# Antibody variants against archaeal ribosomal protein uL23

The site on archaeal large ribosomal subunit protein uL23 posed a problem of mixed chemistry: a helix and its neighbouring loops presented basic, acidic and hydrophobic side chains close together. The binder was an antibody Fv, numbered here sequentially along each chain. All structures and binding outcomes were computed, and none was measured.

Target sequence: MVLKHVLPSEKATLMIDAENKLPFVVDLRANRAEIKREVEIVFETPVKSVRTMISSKGKKKAIIEFEDEGKAKEVGTSLGIL

Starting Fv: VH: QVQLQESGPGLVKPSETLSLTCTVSGFSISNQELHWVRQAPGKGLEWLGVIGKSGKTYYNTPFTSRLTISVDTSKNQFSLKLSSVTAADTAVYYCARVLRSAFDHWGQGTLVTVSS VL: EIVLTQSPDFQSVTPKEKVTITCRASQSVIKELHWYQQKPDQSPKLLIKHASTLESGIPSRFSGSGSGTDFTLTINSLEAEDAATYYCQQSWYVPFTFGQGTKLEIK

Structure prediction before any mutation:
Amino acid sequence: MVLKHVLPSEKATLMIDAENKLPFVVDLRANRAEIKREVEIVFETPVKSVRTMISSKGKKKAIIEFEDEGKAKEVGTSLGIL
Amino acid sequence: QVQLQESGPGLVKPSETLSLTCTVSGFSISNQELHWVRQAPGKGLEWLGVIGKSGKTYYNTPFTSRLTISVDTSKNQFSLKLSSVTAADTAVYYCARVLRSAFDHWGQGTLVTVSS
Amino acid sequence: EIVLTQSPDFQSVTPKEKVTITCRASQSVIKELHWYQQKPDQSPKLLIKHASTLESGIPSRFSGSGSGTDFTLTINSLEAEDAATYYCQQSWYVPFTFGQGTKLEIK
């Protein structure tokens, strides 16, 4: 699975509201294009950008920025983290 | 060793449903990104849709109301149904695998002719 | 939807010459641009992935370059077997899109 799970946190809530962004844990071997495509397929909405990083625990994290305003909040609500 | 093979009727009547199966060998289709692409005679390649690694589908805009892509993991097959076909749907239909975002393997293609 | 425009549509070329085919995207696709070769009655064959990475088993006379909106496929020293139609394809946006194709013939 390219997308493993969303990262609920106080920082995640702030990203959602302020920046229209949603953090996920993703497959370690997934690149930005694969992550973007899977998000667009699963949530049926365009993605503006993807940033990836390796966390201190060795997990790959992706910050998804959505194109449509308010979409990160809609997706976060559907995943039960808001 | 990876192989994809399209199969299905070569002739379909207008207004009916075109139904094709892609049989896969050399890898399991579980949690794989699998696509359908077509090519009208003498024309370019047209992307139809995808079943993603999650099992969720996404269809190209002209086909959203007519296209269904599904997977049968027990048979290592995935399929395409295109309803309400017209002569404009006459094409060679390809199934293809995406690896690292590129189509690394294609089936041989199967010609489907829509004719009365 | 991202439109990919190839140039030229058709080119008749002499063996051993260098051939250049371009692909221009209507918006940046970063390096998510791939090239395929298709011979008559055959399925497409992946040549170049991610703008410049040669697929395993493809002769080194094929190369790709570019990023963003402007991409080039180059065949250094054309061989007769390279007569085919060539397509670019982007994978940065869903839906995926293909260029209209460039047909190469041997003089």

In the starting model, heavy-chain E33 and S101 and light-chain V94 and F96 surrounded target R37, while heavy-chain V50 and Y58 lay against target I41. Each candidate was compared with its parent, the best design up to that point.

1. Substituting K to Y at heavy-chain position 56 (CDR-H2) and R to S at heavy-chain position 100 (CDR-H3) seemed to hurt predicted binding. K56 had rested against target V42, while R100 had formed a salt bridge with target E34 and a hydrogen bond to the target backbone at R29. No reliable complex emerged. Losing the charge pair was a plausible cause, but the substitutions were not separated.

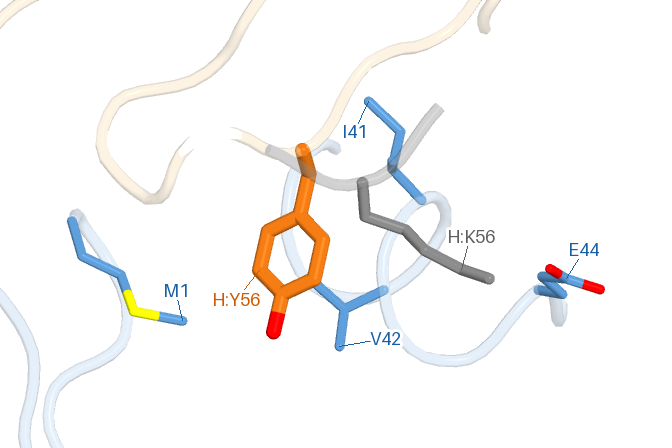
K to Y at heavy-chain position 56, with the old side chain in gray, the new in orange, and target M1, I41, V42 and E44 in blue. These views use one predicted model apiece and draw its polar contacts as dashes; a bond that most other predictions lack is treated as absent in the text.

2. With Y to D at light-chain position 93 (CDR-L3), the antibody was expected to bind less well. The tyrosine had only grazed target K36 and E67. The candidate could not be placed with confidence, so repulsion between the aspartate and target E67 remained conjecture.

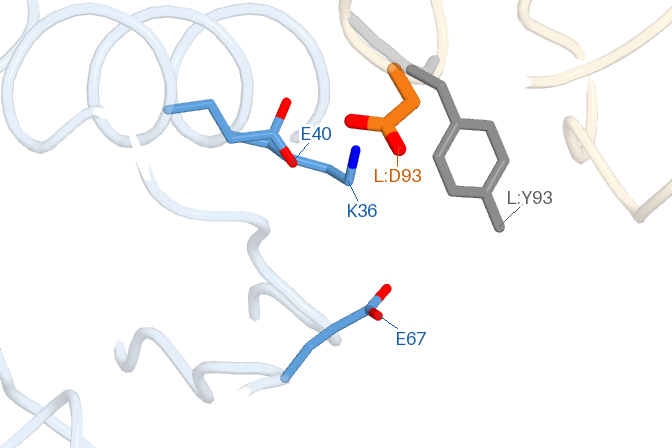
Y to D at light-chain position 93, overlaid on the parent's pose beside target K36, E40 and E67.

3. The candidate with S to W at light-chain position 91 (CDR-L3) was modelled as likely looser than the parent. The serine had made marginal contact with target R37. No dependable arrangement was found, perhaps because an indole was too large for the space beside that arginine.

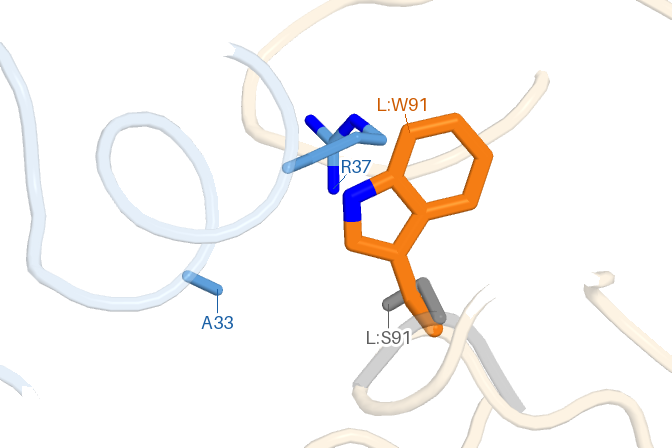
S to W at light-chain position 91, overlaid on the parent's pose beside target A33 and R37.

4. Substituting G to N at heavy-chain position 52 (CDR-H2) appeared to weaken computed binding. The glycine had just reached target E38 and I41. Adding a side chain may have crowded this approach or strained the loop, although the new geometry was uncertain.

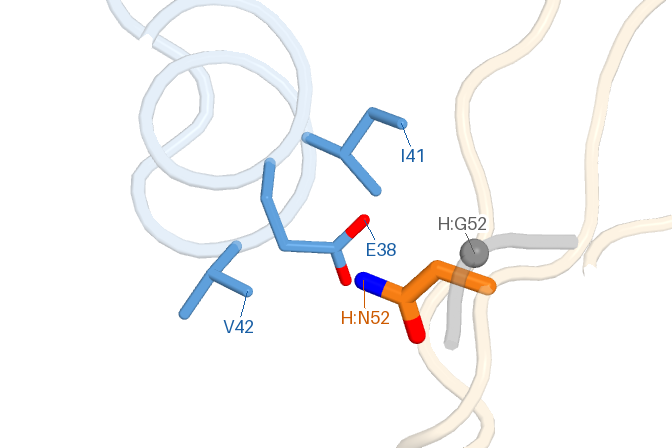
G to N at heavy-chain position 52, overlaid on the parent's pose beside target E38, I41 and V42.

5. With V to L at light-chain position 94 (CDR-L3), the antibody was predicted to bind far better. Leucine kept valine's contact with target R37 and also reached target I41, while heavy-chain Y58 lost its packing there. The longer aliphatic side chain probably covered the helix's nonpolar surface more fully. This candidate became the parent.

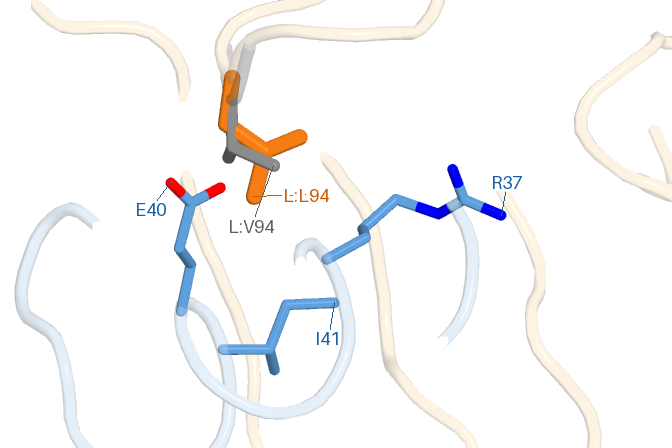
V to L at light-chain position 94, with target R37, E40 and I41.

6. The candidate with S to G at heavy-chain position 54 (CDR-H2) was computed as likely much looser than the parent. The serine had made a backbone hydrogen bond with target E38, and no trustworthy complex was obtained without it. Glycine's flexibility may have unsettled the loop shape supporting that bond.

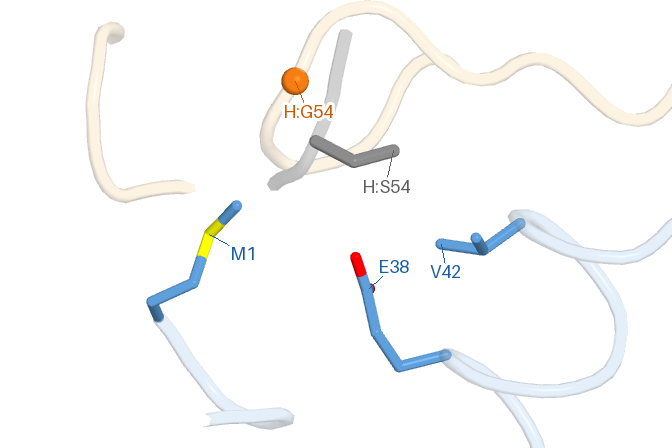
S to G at heavy-chain position 54, overlaid on the parent's pose beside target M1, E38 and V42.

7. Substituting L to K at light-chain position 94 seemed to hurt predicted binding severely. Leucine had lain against target R37 and I41, whereas lysine's contacts could not be established. A positive charge presumably suited neither the arginine nor the hydrophobic isoleucine.

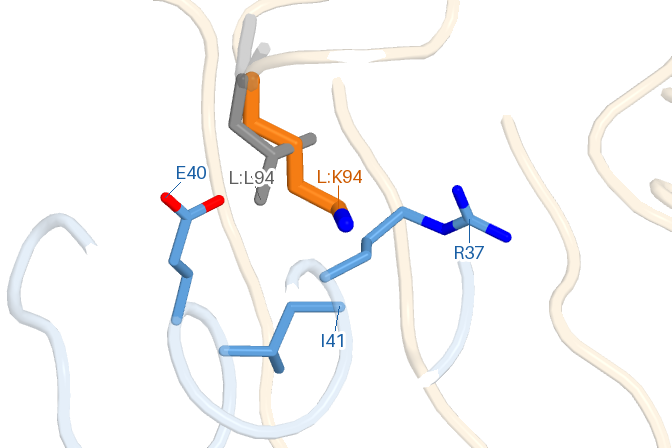
L to K at light-chain position 94, overlaid on the parent's pose beside target R37, E40 and I41.

8. With R to L at heavy-chain position 100, weaker binding was predicted. Arginine had paired with target E34, leaned on target N31 and hydrogen-bonded to the backbone of target R29. Leucine merely brushed N31 and E34, which suggested a need for a long, positive hydrogen-bond donor.

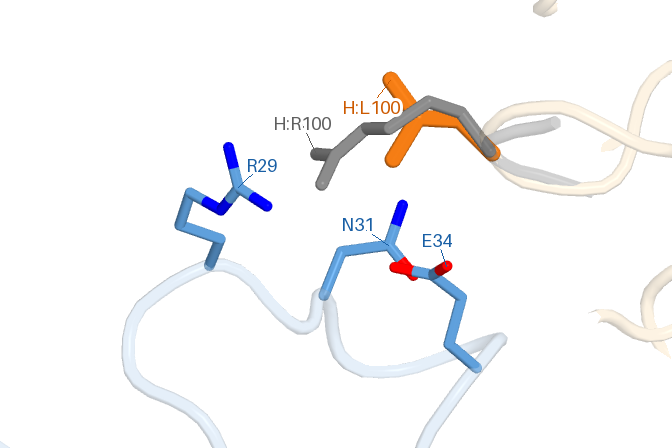
R to L at heavy-chain position 100, with target R29, N31 and E34.

9. The candidate with W to L at light-chain position 92 (CDR-L3) was modelled as probably looser than the parent. The backbone hydrogen bond with target K36 survived, but packing against target A33 and K36 disappeared. Leucine apparently could not replace the indole's broad face.

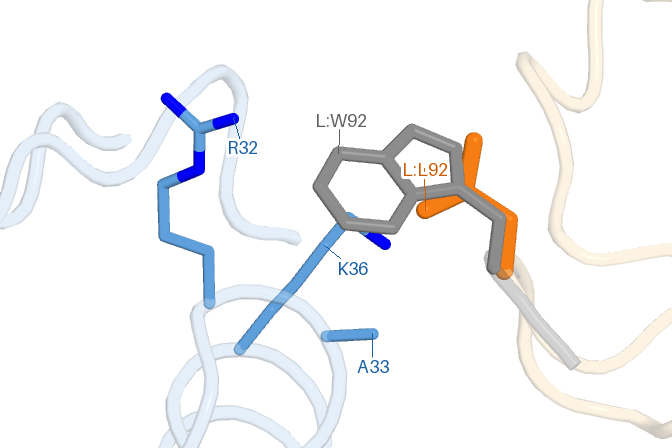
W to L at light-chain position 92, with target R32, A33 and K36.

10. Substituting E to L at heavy-chain position 33 (CDR-H1) and V to I at heavy-chain position 50 (CDR-H2) appeared to reduce computed binding sharply. E33 had formed a salt bridge with target R37, and V50 had contacted target I41. The new complex was too uncertain to interpret, and lost charge pairing, added bulk or both could have been responsible.

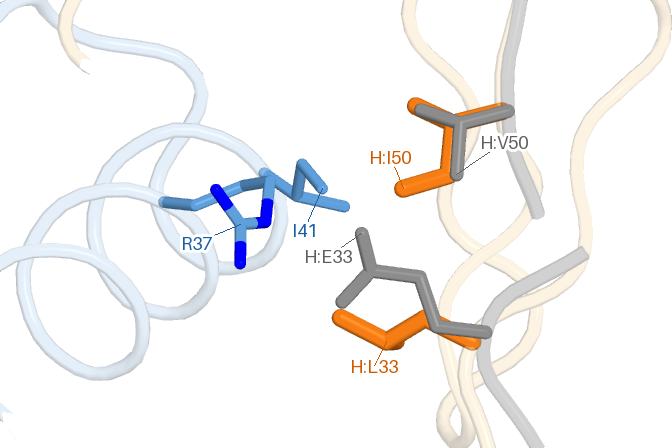
E to L at heavy-chain position 33 and V to I at position 50, with target R37 and I41.

11. With W to F at light-chain position 92 and F to E at light-chain position 96, both in CDR-L3, far poorer binding was expected. W92 had covered target A33 and K36, and F96 had pressed against target R37. No convincing binding mode resulted. Although glutamate can pair with arginine, any such benefit seemed outweighed by the combined loss of aromatic surface.

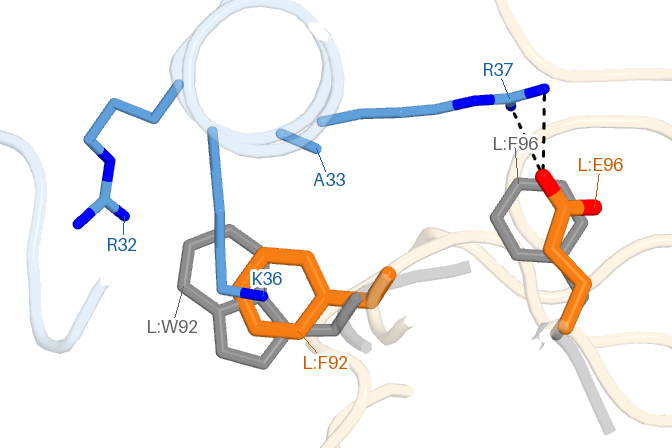
W to F at light-chain position 92 and F to E at position 96, with target R32, A33, K36 and R37.

12. The candidate with F to Y at light-chain position 96 was predicted to be much looser than the parent. Tyrosine retained the packing against target R37 and added a hydrogen bond to it, and heavy-chain K53 gained contact with target M1. However, light-chain L94 lost its packing against R37, and heavy-chain S54 lost its backbone bond with target E38. Accommodating the hydroxyl may have shifted the wider interface.

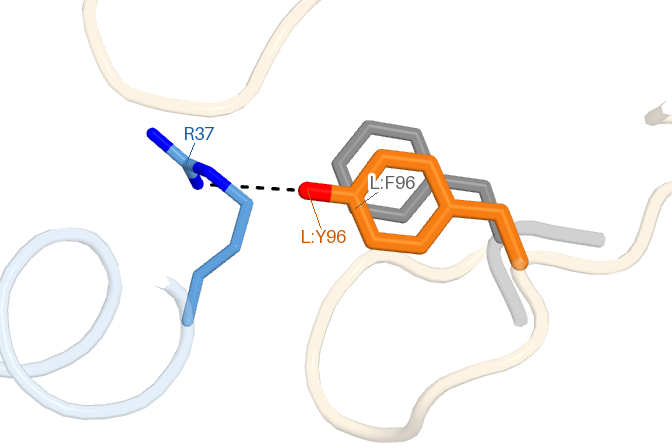
F to Y at light-chain position 96, with target R37.

13. Substituting S to D at heavy-chain position 101 (CDR-H3) seemed to help predicted binding. Serine's hydrogen bond to target R37 gave way to a salt bridge, and aspartate also hydrogen-bonded to target N31. These gains apparently outweighed its proximity to the like-charged target E34. Heavy-chain E33 no longer lay close to target E38, but that relief had also occurred in candidates 8, 9 and 12 without improvement. The aspartate was carried forward.

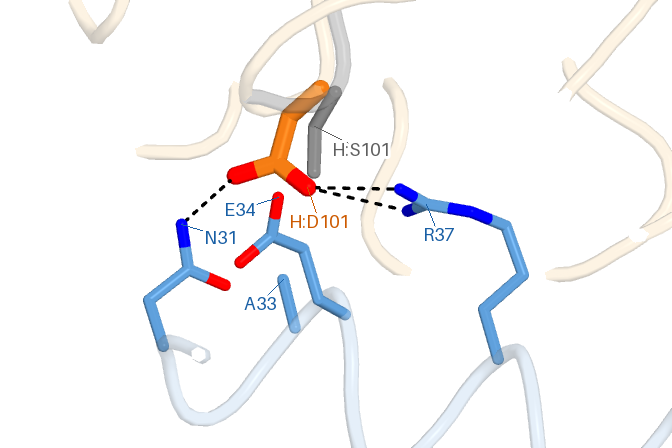
S to D at heavy-chain position 101, with target N31, A33, E34 and R37.

14. With Y to W at heavy-chain position 58 (CDR-H2) and I to D at light-chain position 30 (CDR-L1), the antibody was expected to bind better. Tyrosine had only skimmed target E40 and I41, whereas tryptophan settled against I41. Aspartate turned a glancing contact with target R32 into a salt bridge. Either or both could have supplied the gain, and both entered the new parent.

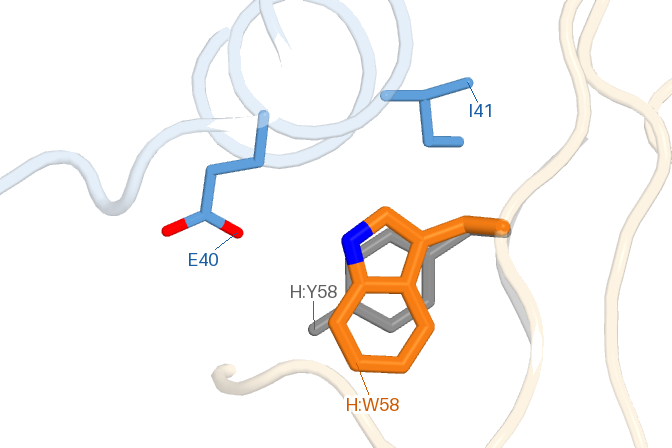
Y to W at heavy-chain position 58, with target E40 and I41.

15. The candidate with G to I at heavy-chain position 52 and K to Y at heavy-chain position 53 (CDR-H2) was computed as likely far looser than the parent. Glycine had lightly touched target E38 and I41, and lysine target V2 and E38. Isoleucine now packed against I41, while tyrosine met target M1 and E38 and hydrogen-bonded to the latter. Heavy-chain V50 lost its contact with I41, hinting at crowding, but the contacts did not explain so large a decline.

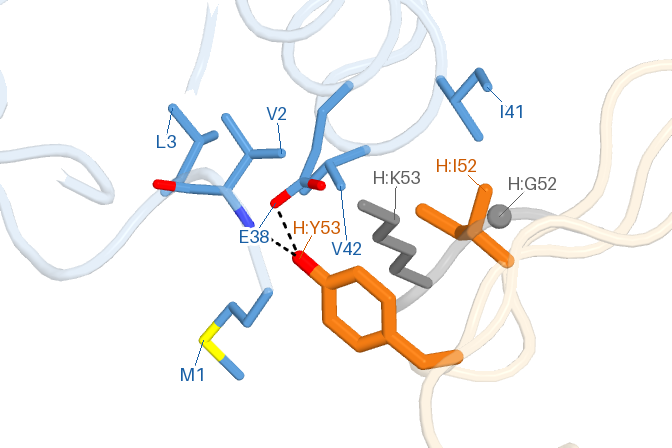
G to I at heavy-chain position 52 and K to Y at position 53, with target M1, V2, E38 and I41.

16. Substituting D to Y at heavy-chain position 101 and W to E at light-chain position 92 appeared to damage modelled binding greatly. D101 had bonded with target R37 and N31, and W92 had spanned target R32, A33 and K36. The candidate had no reliable placement. Removing the carboxylate and the indole plausibly both mattered, though their shares were unknown.

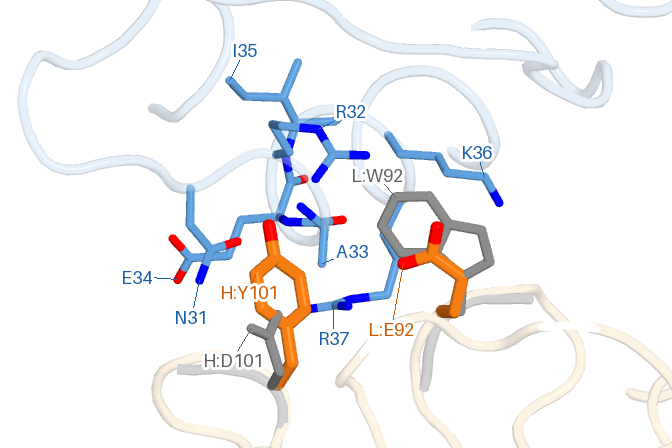
D to Y at heavy-chain position 101 and W to E at light-chain position 92, overlaid on the parent's pose beside target N31 through R37.

Candidate 14 was the best design overall, with a confidently modelled interface and far better predicted binding than the start. It carried light-chain D30 and L94 and heavy-chain W58 and D101.

Final Fv: VH: QVQLQESGPGLVKPSETLSLTCTVSGFSISNQELHWVRQAPGKGLEWLGVIGKSGKTWYNTPFTSRLTISVDTSKNQFSLKLSSVTAADTAVYYCARVLRDAFDHWGQGTLVTVSS VL: EIVLTQSPDFQSVTPKEKVTITCRASQSVDKELHWYQQKPDQSPKLLIKHASTLESGIPSRFSGSGSGTDFTLTINSLEAEDAATYYCQQSWYLPFTFGQGTKLEIK

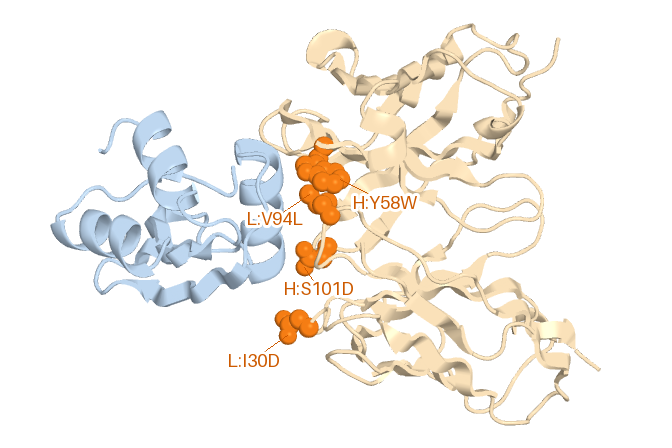
The final complex, with the target in pale blue, the antibody in pale orange and side chains differing from the start as orange spheres.

The predictions favored enclosing target R37 with acidic side chains at heavy-chain positions 33 and 101 and with nonpolar light-chain L94 and F96. Target I41 was best served by nonpolar packing, supplied in the final model by heavy-chain V50, W58 and K56, with light-chain L94 no longer contributing. The preferred design also had a broad aromatic, light-chain W92, across target R32, A33 and K36. It matched charges locally, pairing heavy-chain R100 with target E34 and light-chain D30 with target R32, although D30 and W58 were only assessed together.

The predictions also favored keeping small residues near the helix: heavy-chain G52, light-chain S91, and heavy-chain S54 with its hydrogen bonding to target E38. They disfavored lysine at light-chain position 94, tyrosine at light-chain position 96, aspartate at light-chain position 93 and a smaller side chain at light-chain position 92. New contacts were not in themselves enough to improve predicted binding, and had to be weighed against those they displaced.